Nanobody design against a Helicobacter RusA endodeoxyribonuclease

The target is a RusA family crossover junction endodeoxyribonuclease from Helicobacter: MHLDIEFKTEKIPSVNHTYSMGKNGVFKEKEVSCFQRELSVFANIQAQKQKARFFKGEQLEVALTFSVKNMRRDLDNMLKPVLDALQGIVFKNDCQIMRLTCIKKESKKAYELVYISVSEWNP

The starting nanobody, numbered sequentially along its chain: QVQLVESGGGLVQAGGSLRLSCVVSGSISNDYLAGWYRQAPGKQRELVAAIFRSGRIDYVDSVKGRFTISKDNAKKTVYLQMNSLKPEDTADYFCNLNRADGGFIMVWGQGTQVTVSS

Here is the predicted structure of the unmutated complex.
């Protein structure tokens, strides 16, 4: 059983734990929360369309591809917004993730993309 | 302070139609995620349809082709047009909004009951 999502957005948010409390920190947190909620809603719909069951206890393999307009963006700062959005919608907890593969590439389009693949982990 | 008031529910025969309205009160931008959800007795609340901030619209498969979500920014209202209603559509229907304007806000209404008789 496996779920594939392609999510288009104007900009994928980045979360830097060290600097999230700056003067604009509250505003950045709001945009991250809206991105996460939209991705959660989209993932819910995609899971139903693909007849993917909720992964409540299975060990998982997750692959993420970030298509970004600015290649200077740190890959690791984009992970948490995405994984948090899937928690409770696609899988119970990200501790289920046994393999996480992440790729960053340049977007040639006016928008950014997150490609998400979630499947059972088979060592 | 933002509030949502759903209306338009009622009793309808199978095959009939209803239009639900979700009136948004308070000062908000039009840049929000809007969704309709439903909850049947004894079941968890489930997503039915959504309008994303980009303008993209998606439906769960069980209502696609029968339900239409829309919004009217001038009237600050989100609609759910429900056609070809089935008994399994019987539920409380809830409107939900999420936005980042002036703070992260997630708002639920109190719901409107839809009952579809066979």
């Amino acid at each position: 059983m496996h779920l594939d999502i392609e999510f288009k957005t104007e900009k994928i948010p980045s979360v830097n734990h060290t600097y999230s409390m700056g003067k604009n920190g509250v505003f950045k947190e709001k945009e991250v929360s809206c991105f996460q909620r939209e991705l959660s809603v989209f993932a819910n719909i995609q899971a139903q369309k693909q007849k993917a069951r909720f992964f409540k206890g299975e060990q998982l393999e997750v692959a993420l591809t970030f298509s970004v307009k600015n290649m200077r963006r740190d890959l690791d700062n984009m992970l948490k917004p995405v994984l948090d959005a899937l928690q409770g919608i696609v899988f119970k907890n990200d501790c289920q993730i046994m393999r996480l593969t992440c790729i960053k590439k340049e977007s040639k389009k006016a928008y950014e993309l997150v490609y998400i693949s979630v499947s059972e982990w088979n060592p | 302070q933002v509030q949502l008031v759903e209306s338009g529910g009622g009793l309808v025969q199978a095959g009939g139609s209803l239009r639900l309205s979700c009136v948004v009160s308070g000062s908000i931008s039009n840049d929000y995620l809007a969704g309709w959800y439903r909850q049947a007795p004894g079941k968890q609340r489930e997503l039915v349809a959504a309008i994303f901030r980009s303008g993209r619209i998606d439906y769960v498969d069980s209502v696609k082709g029968r339900f239409t979500i829309s919004k009217d920014n001038a009237k600050k209202t989100v609609y759910l047009q429900m056609n070809s209603l089935k008994p399994e559509d019987t539920a409380d229907y809830f409107c939900n909004l999420n936005r980042a304007d002036g703070g992260f806000i997630m708002v639920w209404g109190q719901g409107t009951q839809v009952t579809v008789s066979s």

All structures and binding effects described here come from computational prediction, and none has been measured.

Round 1. Y59M, in the binder's CDR2, is predicted to be deleterious. Tyrosine and methionine alike only graze target I45 and K49. Elsewhere, binder R53 loses its salt bridge to target E31, and binder A100 loses contact with the same glutamate. The tyrosine may support the binder's shape, though its own contacts do not explain the result. The starting design remains the current lead.

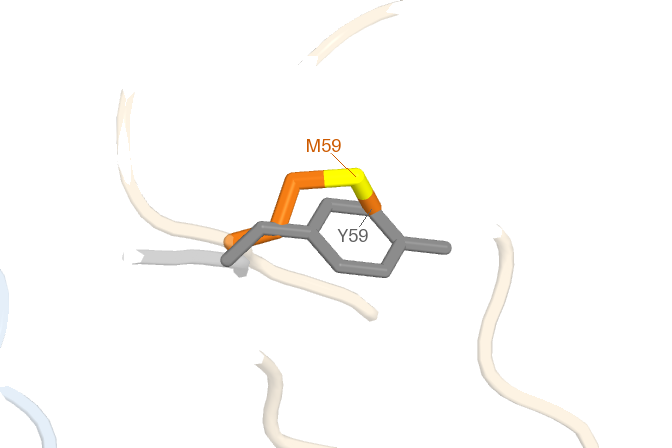
Y59M, with no target residue near enough to draw; close-ups show the old side chain in gray, the new one in orange and target residues in blue. Dashes in these pictures mark polar contacts in a single prediction; the description keeps to bonds found in a majority of the models.

Round 2. L33F in CDR1, with F52H and R53S in CDR2, is expected to give a weaker binder. In the current lead, L33 lies against target R37, E38 and V41, F52 covers E38, V41 and F42, and R53 forms salt bridges with E31 and E38. The variant cannot be placed reliably on the target. Lost hydrophobic surface or lost charge could be responsible, but this round cannot separate the mutations, and none is kept.

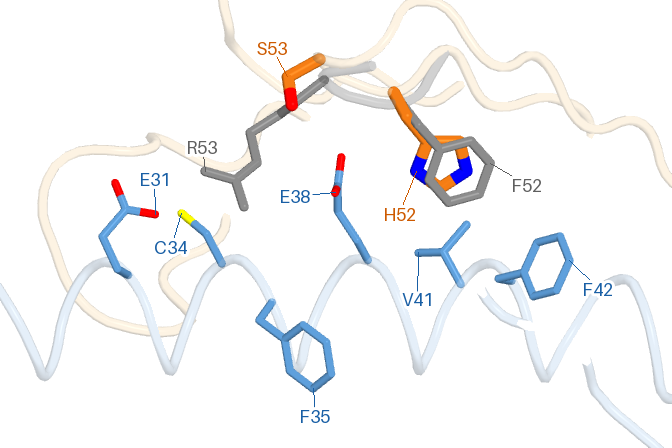
F52H and R53S, with the variant laid onto the earlier pose beside target E31, C34, F35, E38, V41 and F42.

Round 3. Y59L is expected to hurt binding and is dropped. Leucine, like the tyrosine, sits at the fringe of target I45 and K49, so the contacts offer no explanation. With two nonaromatic replacements faring worse, a structural role for the tyrosine is plausible.

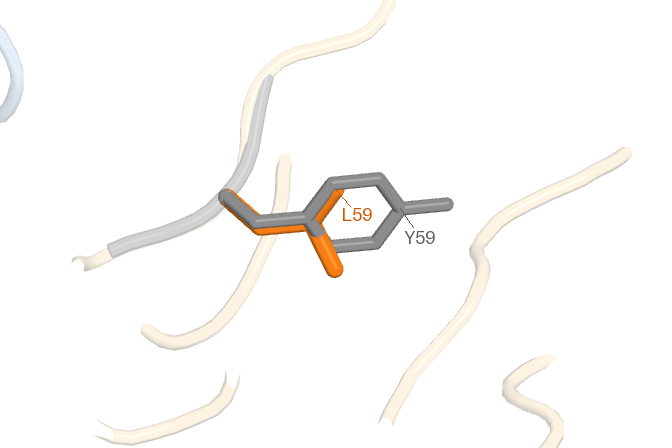
Y59L, with no target residue near enough to draw.

Round 4. L33N is predicted to be strongly deleterious, and leucine stays. It rests against target V41 and the neighboring R37 and E38, whereas the asparagine variant has no dependable binding orientation. The two side chains are similar in size, which suggests that this spot needs a nonpolar surface.

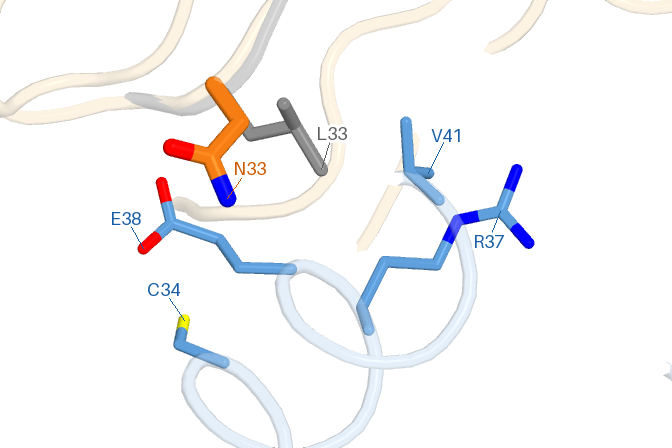
L33N, with the variant laid onto the earlier pose beside target C34, R37, E38 and V41.

Round 5. N96W, R99L and A100D, all in CDR3, are together expected to make a much weaker binder. Originally N96 hydrogen-bonds to target R37, R99 brushes C34, and A100 fits against K30, E31 and C34. The variant's placement is too uncertain to read. A bulky tryptophan could crowd target R37, and an aspartate could repel target E31, but neither effect is isolated. All three are discarded.

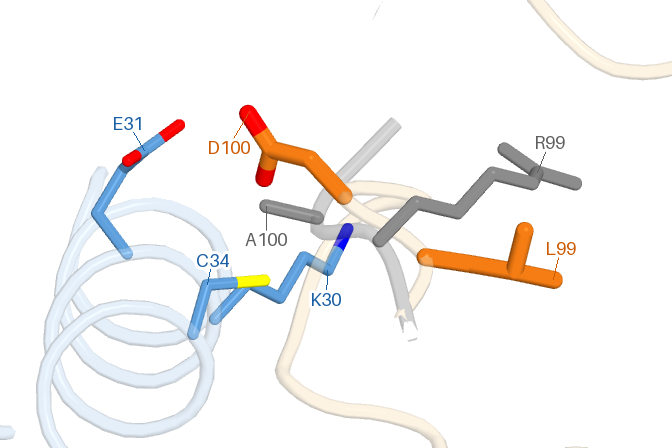
A100D and R99L, with the variant laid onto the earlier pose beside target K30, E31 and C34.

Round 6. F52L is expected to hurt considerably and is not kept. The phenylalanine spans target E38, V41 and F42, and with leucine the prediction no longer settles on a trustworthy complex. Hydrophobicity alone seems insufficient here, perhaps because only a broad, flat ring covers this patch.

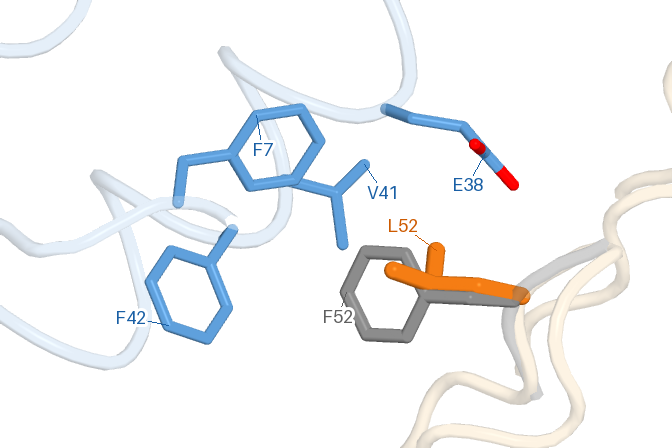
F52L, with the variant laid onto the earlier pose beside target F7, E38, V41 and F42.

Round 7. A100V is predicted to be neutral. Valine keeps the alanine's contacts with target K30 and C34 but gives up E31. There appears to be room for a slightly larger nonpolar group, with no evident reward, and the current lead is unchanged.

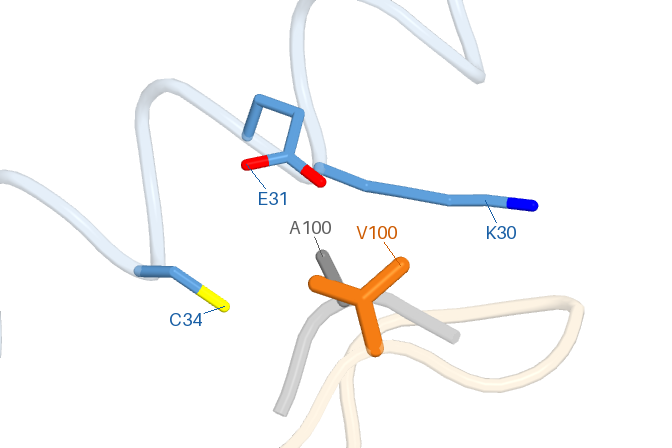
A100V beside target K30, E31 and C34.

Round 8. L33F on its own is predicted to be beneficial and enters the current lead. The ring retains the leucine's contacts with target E38 and V41, while both it and binder N98 lose touch with R37. The gain may therefore come from a snugger fit over the valine. It also suggests that the trouble in round 2 lay with the CDR2 mutations or with the combination.

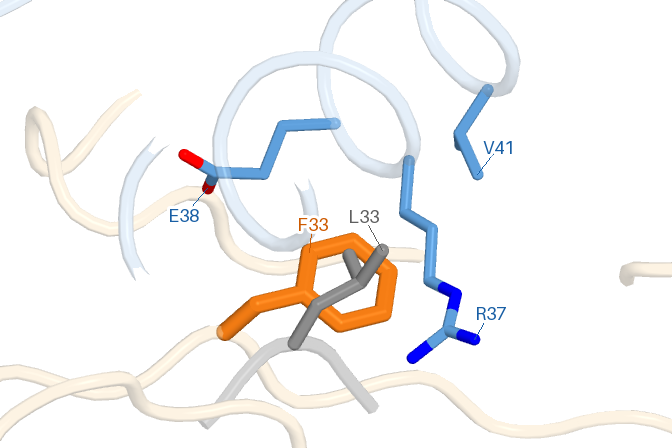
L33F beside target R37, E38 and V41.

Round 9. With M106Q in CDR3, the nanobody is expected to be a stronger binder. Methionine simply leans against target R37, whereas glutamine hydrogen-bonds to it, and binder F52 also reaches target F7. An amide oxygen is a natural partner for arginine's guanidinium group, which probably accounts for the gain. Q106 joins F33 in the current lead.

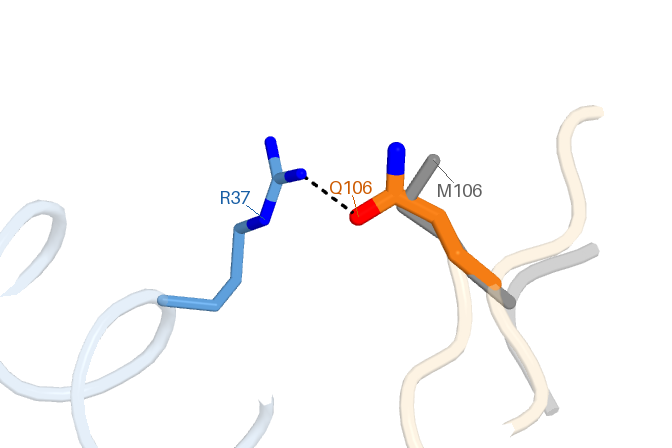
M106Q beside target R37.

Round 10. F33S is predicted to be highly deleterious, so phenylalanine is retained. Without the ring against target E38 and V41, no reliable complex emerges. Serine is both small and polar, and the result agrees with round 4 in pointing to a need for hydrophobic bulk.

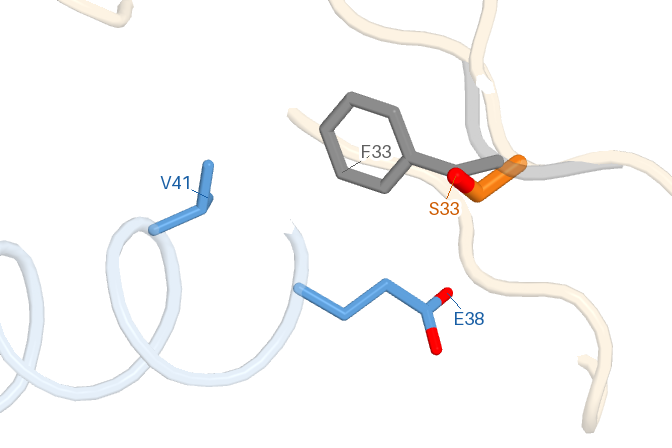
F33S, with the variant laid onto the earlier pose beside target E38 and V41.

Round 11. The combination of F33L with N98F and Q106D in CDR3 is expected to leave binding about the same. L33 touches target R37 and E38 but misses V41. F98 extends the asparagine's contact with R37 to target S33 and C34, and D106 replaces the hydrogen bond to R37 with a salt bridge. Elsewhere, binder N96 regains its bond to R37, while binder F52 loses target F7. Gains around the arginine may offset the loss of the ring at binder position 33. The current lead stands.

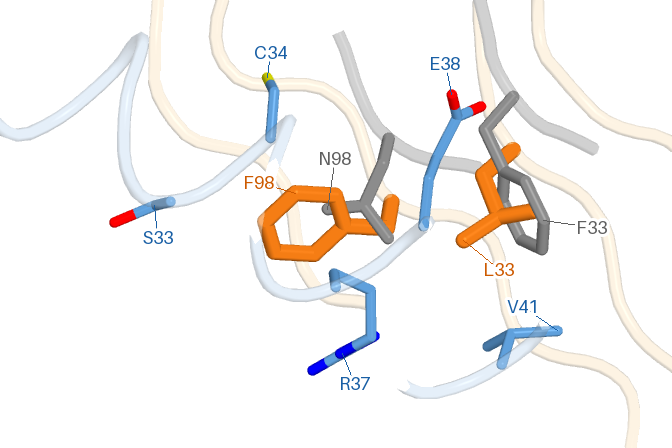
F33L and N98F beside target S33, C34, R37, E38 and V41.

Round 12. R53I is expected to yield a far weaker binder and is set aside. The arginine holds target E38 through a salt bridge, close packing and a backbone hydrogen bond, while the isoleucine variant cannot be positioned with any certainty. A short, branched hydrocarbon cannot pair with a carboxylate, so the missing charge and reach are likely causes.

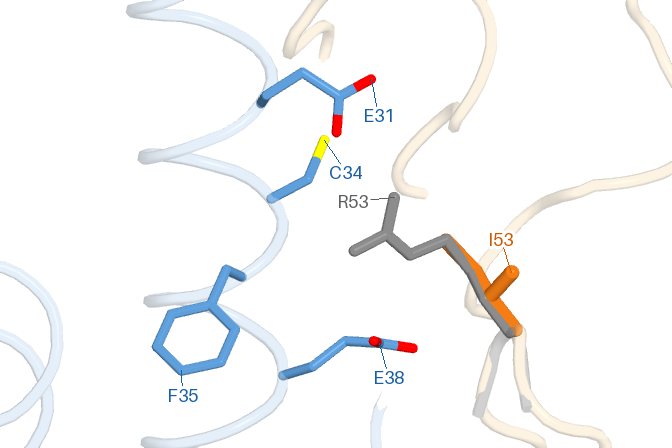
R53I, with the variant laid onto the earlier pose beside target E31, C34, F35 and E38.

Round 13. F33Y is predicted to be strongly deleterious. Tyrosine keeps the contacts with target E38 and V41 and adds R37. Binder Q106 gains a hydrogen bond to target S33 and binder V60 reaches target Q48, while binder F52 loses target F7. These changes do not explain so large a drop. The added hydroxyl may be costly to bury, in keeping with the other polar residues tried here. F33 stays.

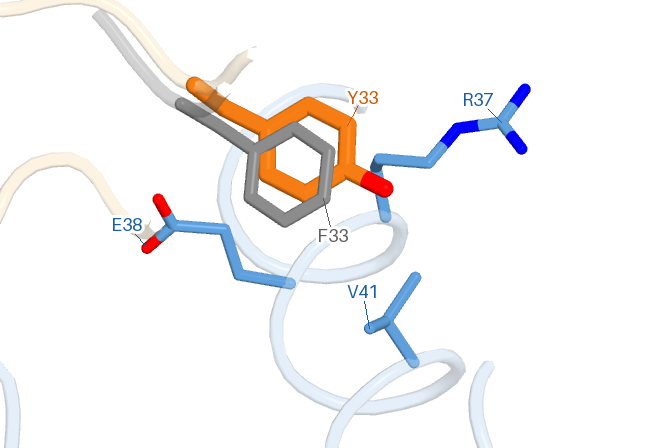
F33Y beside target R37, E38 and V41.

Round 14. N98D is expected to help, and it is carried into the current lead. The asparagine only rests against target R37, whereas aspartate forms a salt bridge with it and also contacts C34. Binder F52 trades target F7 for I45, and binder F104 leaves target S33. Since the side chain's shape hardly changes, the new charge pair is the likeliest source of the benefit.

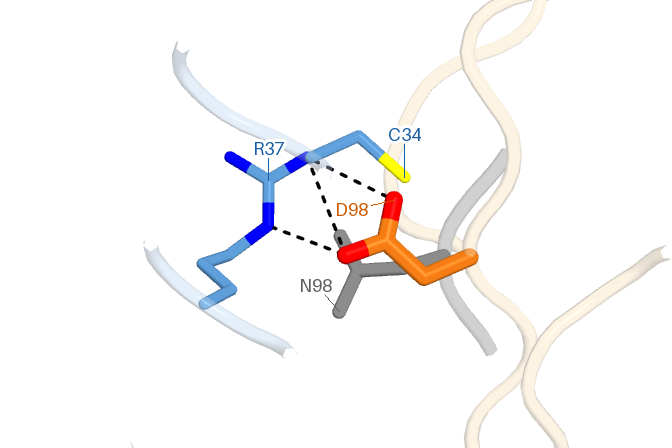
N98D beside target C34 and R37.

Round 15. For A100P, the predicted effect is neutral. Alanine now touches only target E31, and proline adds C34. The loop appears to accept a rigid residue, and as with valine, a little more nonpolar bulk makes no clear difference. The current lead keeps its alanine.

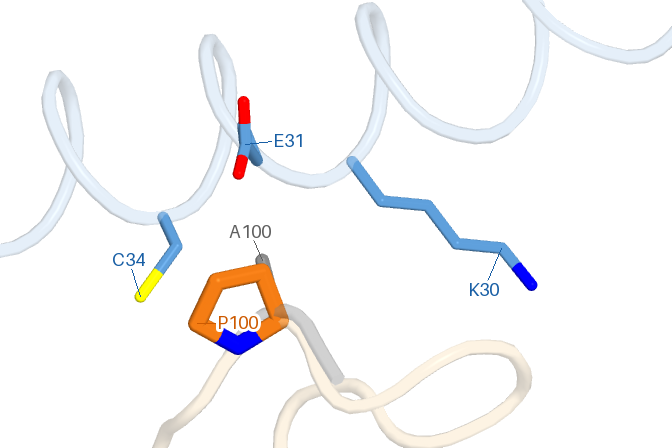
A100P beside target K30, E31 and C34.

Round 16. D31Y, in CDR1, is expected to hurt badly and is rejected. The binder's aspartate lies near the like-charged target E10, so replacing it might seem to relieve a repulsion. However, the tyrosine makes no consistent contact, and the nanobody binds in a different modelled orientation. The aspartate may help shape CDR1, or the ring may not fit the original arrangement; the contacts do not say which.

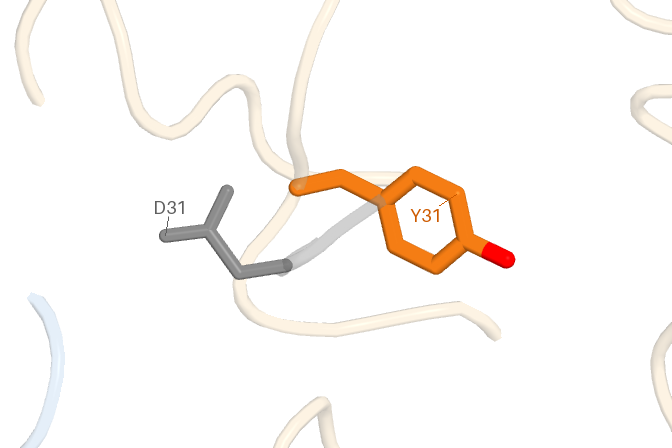
D31Y, with the old binder laid onto the new pose and no target residue near enough to draw.

Round 17. R56D and D58G in CDR2, together with A100P, are predicted to be beneficial, and all three enter the current lead. R56 lies against target F42 but close to the positive K49, whereas D56 only skims K8 and F42. G58 gives up the aspartate's salt bridge to K49 and most of its contact with I45. P100 again touches E31 and C34. In the binder's framework, V60 and D61 now meet target Q48, D61 adding a backbone hydrogen bond. Relieved repulsion and a closer framework approach may outweigh the lost salt bridge. Proline alone was neutral, which points to the CDR2 pair or the combination, without singling out one mutation.

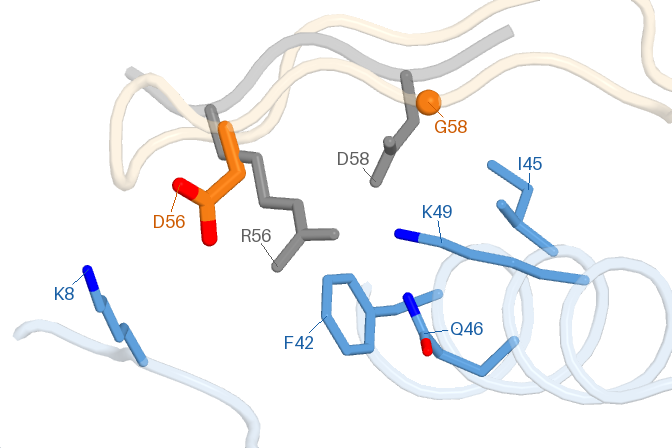
R56D and D58G beside target K8, F42, I45, Q46 and K49.

Round 18. I105Q, in CDR3, is expected neither to help nor to hurt and is not adopted. Isoleucine sits against target K30, while glutamine makes only glancing contact with C34 and R37. Binder F104 takes over at K30, which may compensate.

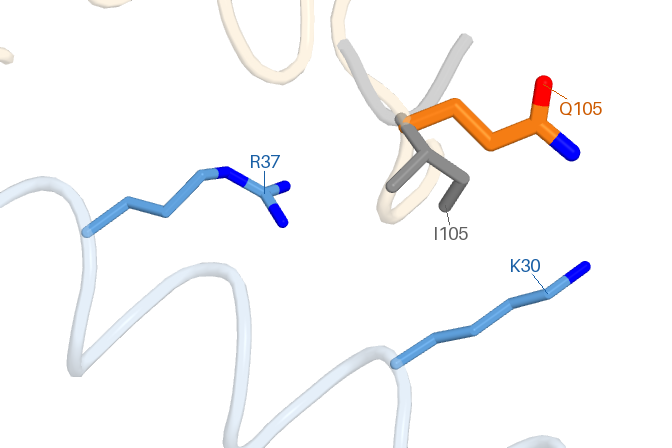
I105Q beside target K30 and R37.

The best design overall is the lead from round 17, carrying L33F, R56D, D58G, N98D, A100P and M106Q. Its interface is modelled with confidence, and it is expected to be a much stronger binder than the start.

Its sequence is: QVQLVESGGGLVQAGGSLRLSCVVSGSISNDYFAGWYRQAPGKQRELVAAIFRSGDIGYVDSVKGRFTISKDNAKKTVYLQMNSLKPEDTADYFCNLDRPDGGFIQVWGQGTQVTVSS

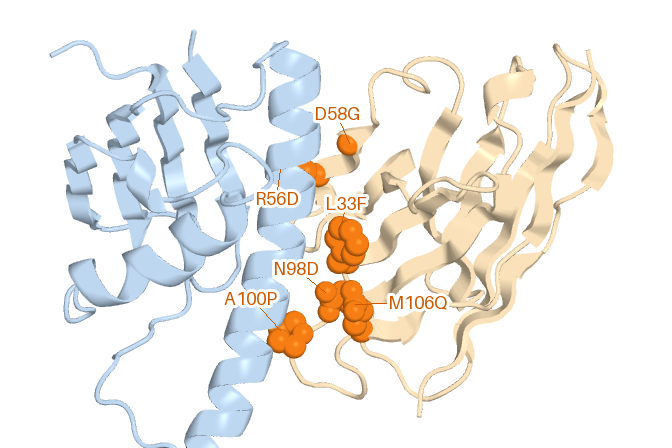
The final complex, with the target in pale blue, the binder in pale orange and side chains that differ from the start as orange spheres.

The predictions favor a binder that covers the target's helical patch of V41, F42 and I45 with hydrophobic groups and pairs with the charged residues beside it. Phenylalanines at binder positions 33 and 52 form this center, joined by framework L47. Binder position 53 favors arginine, which holds target E38 and, in the final model, forms a salt bridge with E10. Target R37 favors oxygen-bearing partners: aspartate at binder position 98 and glutamine at 106, although the glutamine's hydrogen bond gives way to simple contact in the final model.

At the edges, binder position 100 accepts alanine, valine or proline, and 105 accepts isoleucine or glutamine. D56 and G58 are favored as part of a set with P100, accompanied by framework contact with target Q48. The predictions argue against polar side chains at binder position 33, even tyrosine, and against leucine at 52 or isoleucine at 53. They also favor leaving binder Y59 and D31 alone, since the replacements tried are expected to hurt even though neither residue makes an obviously helpful contact.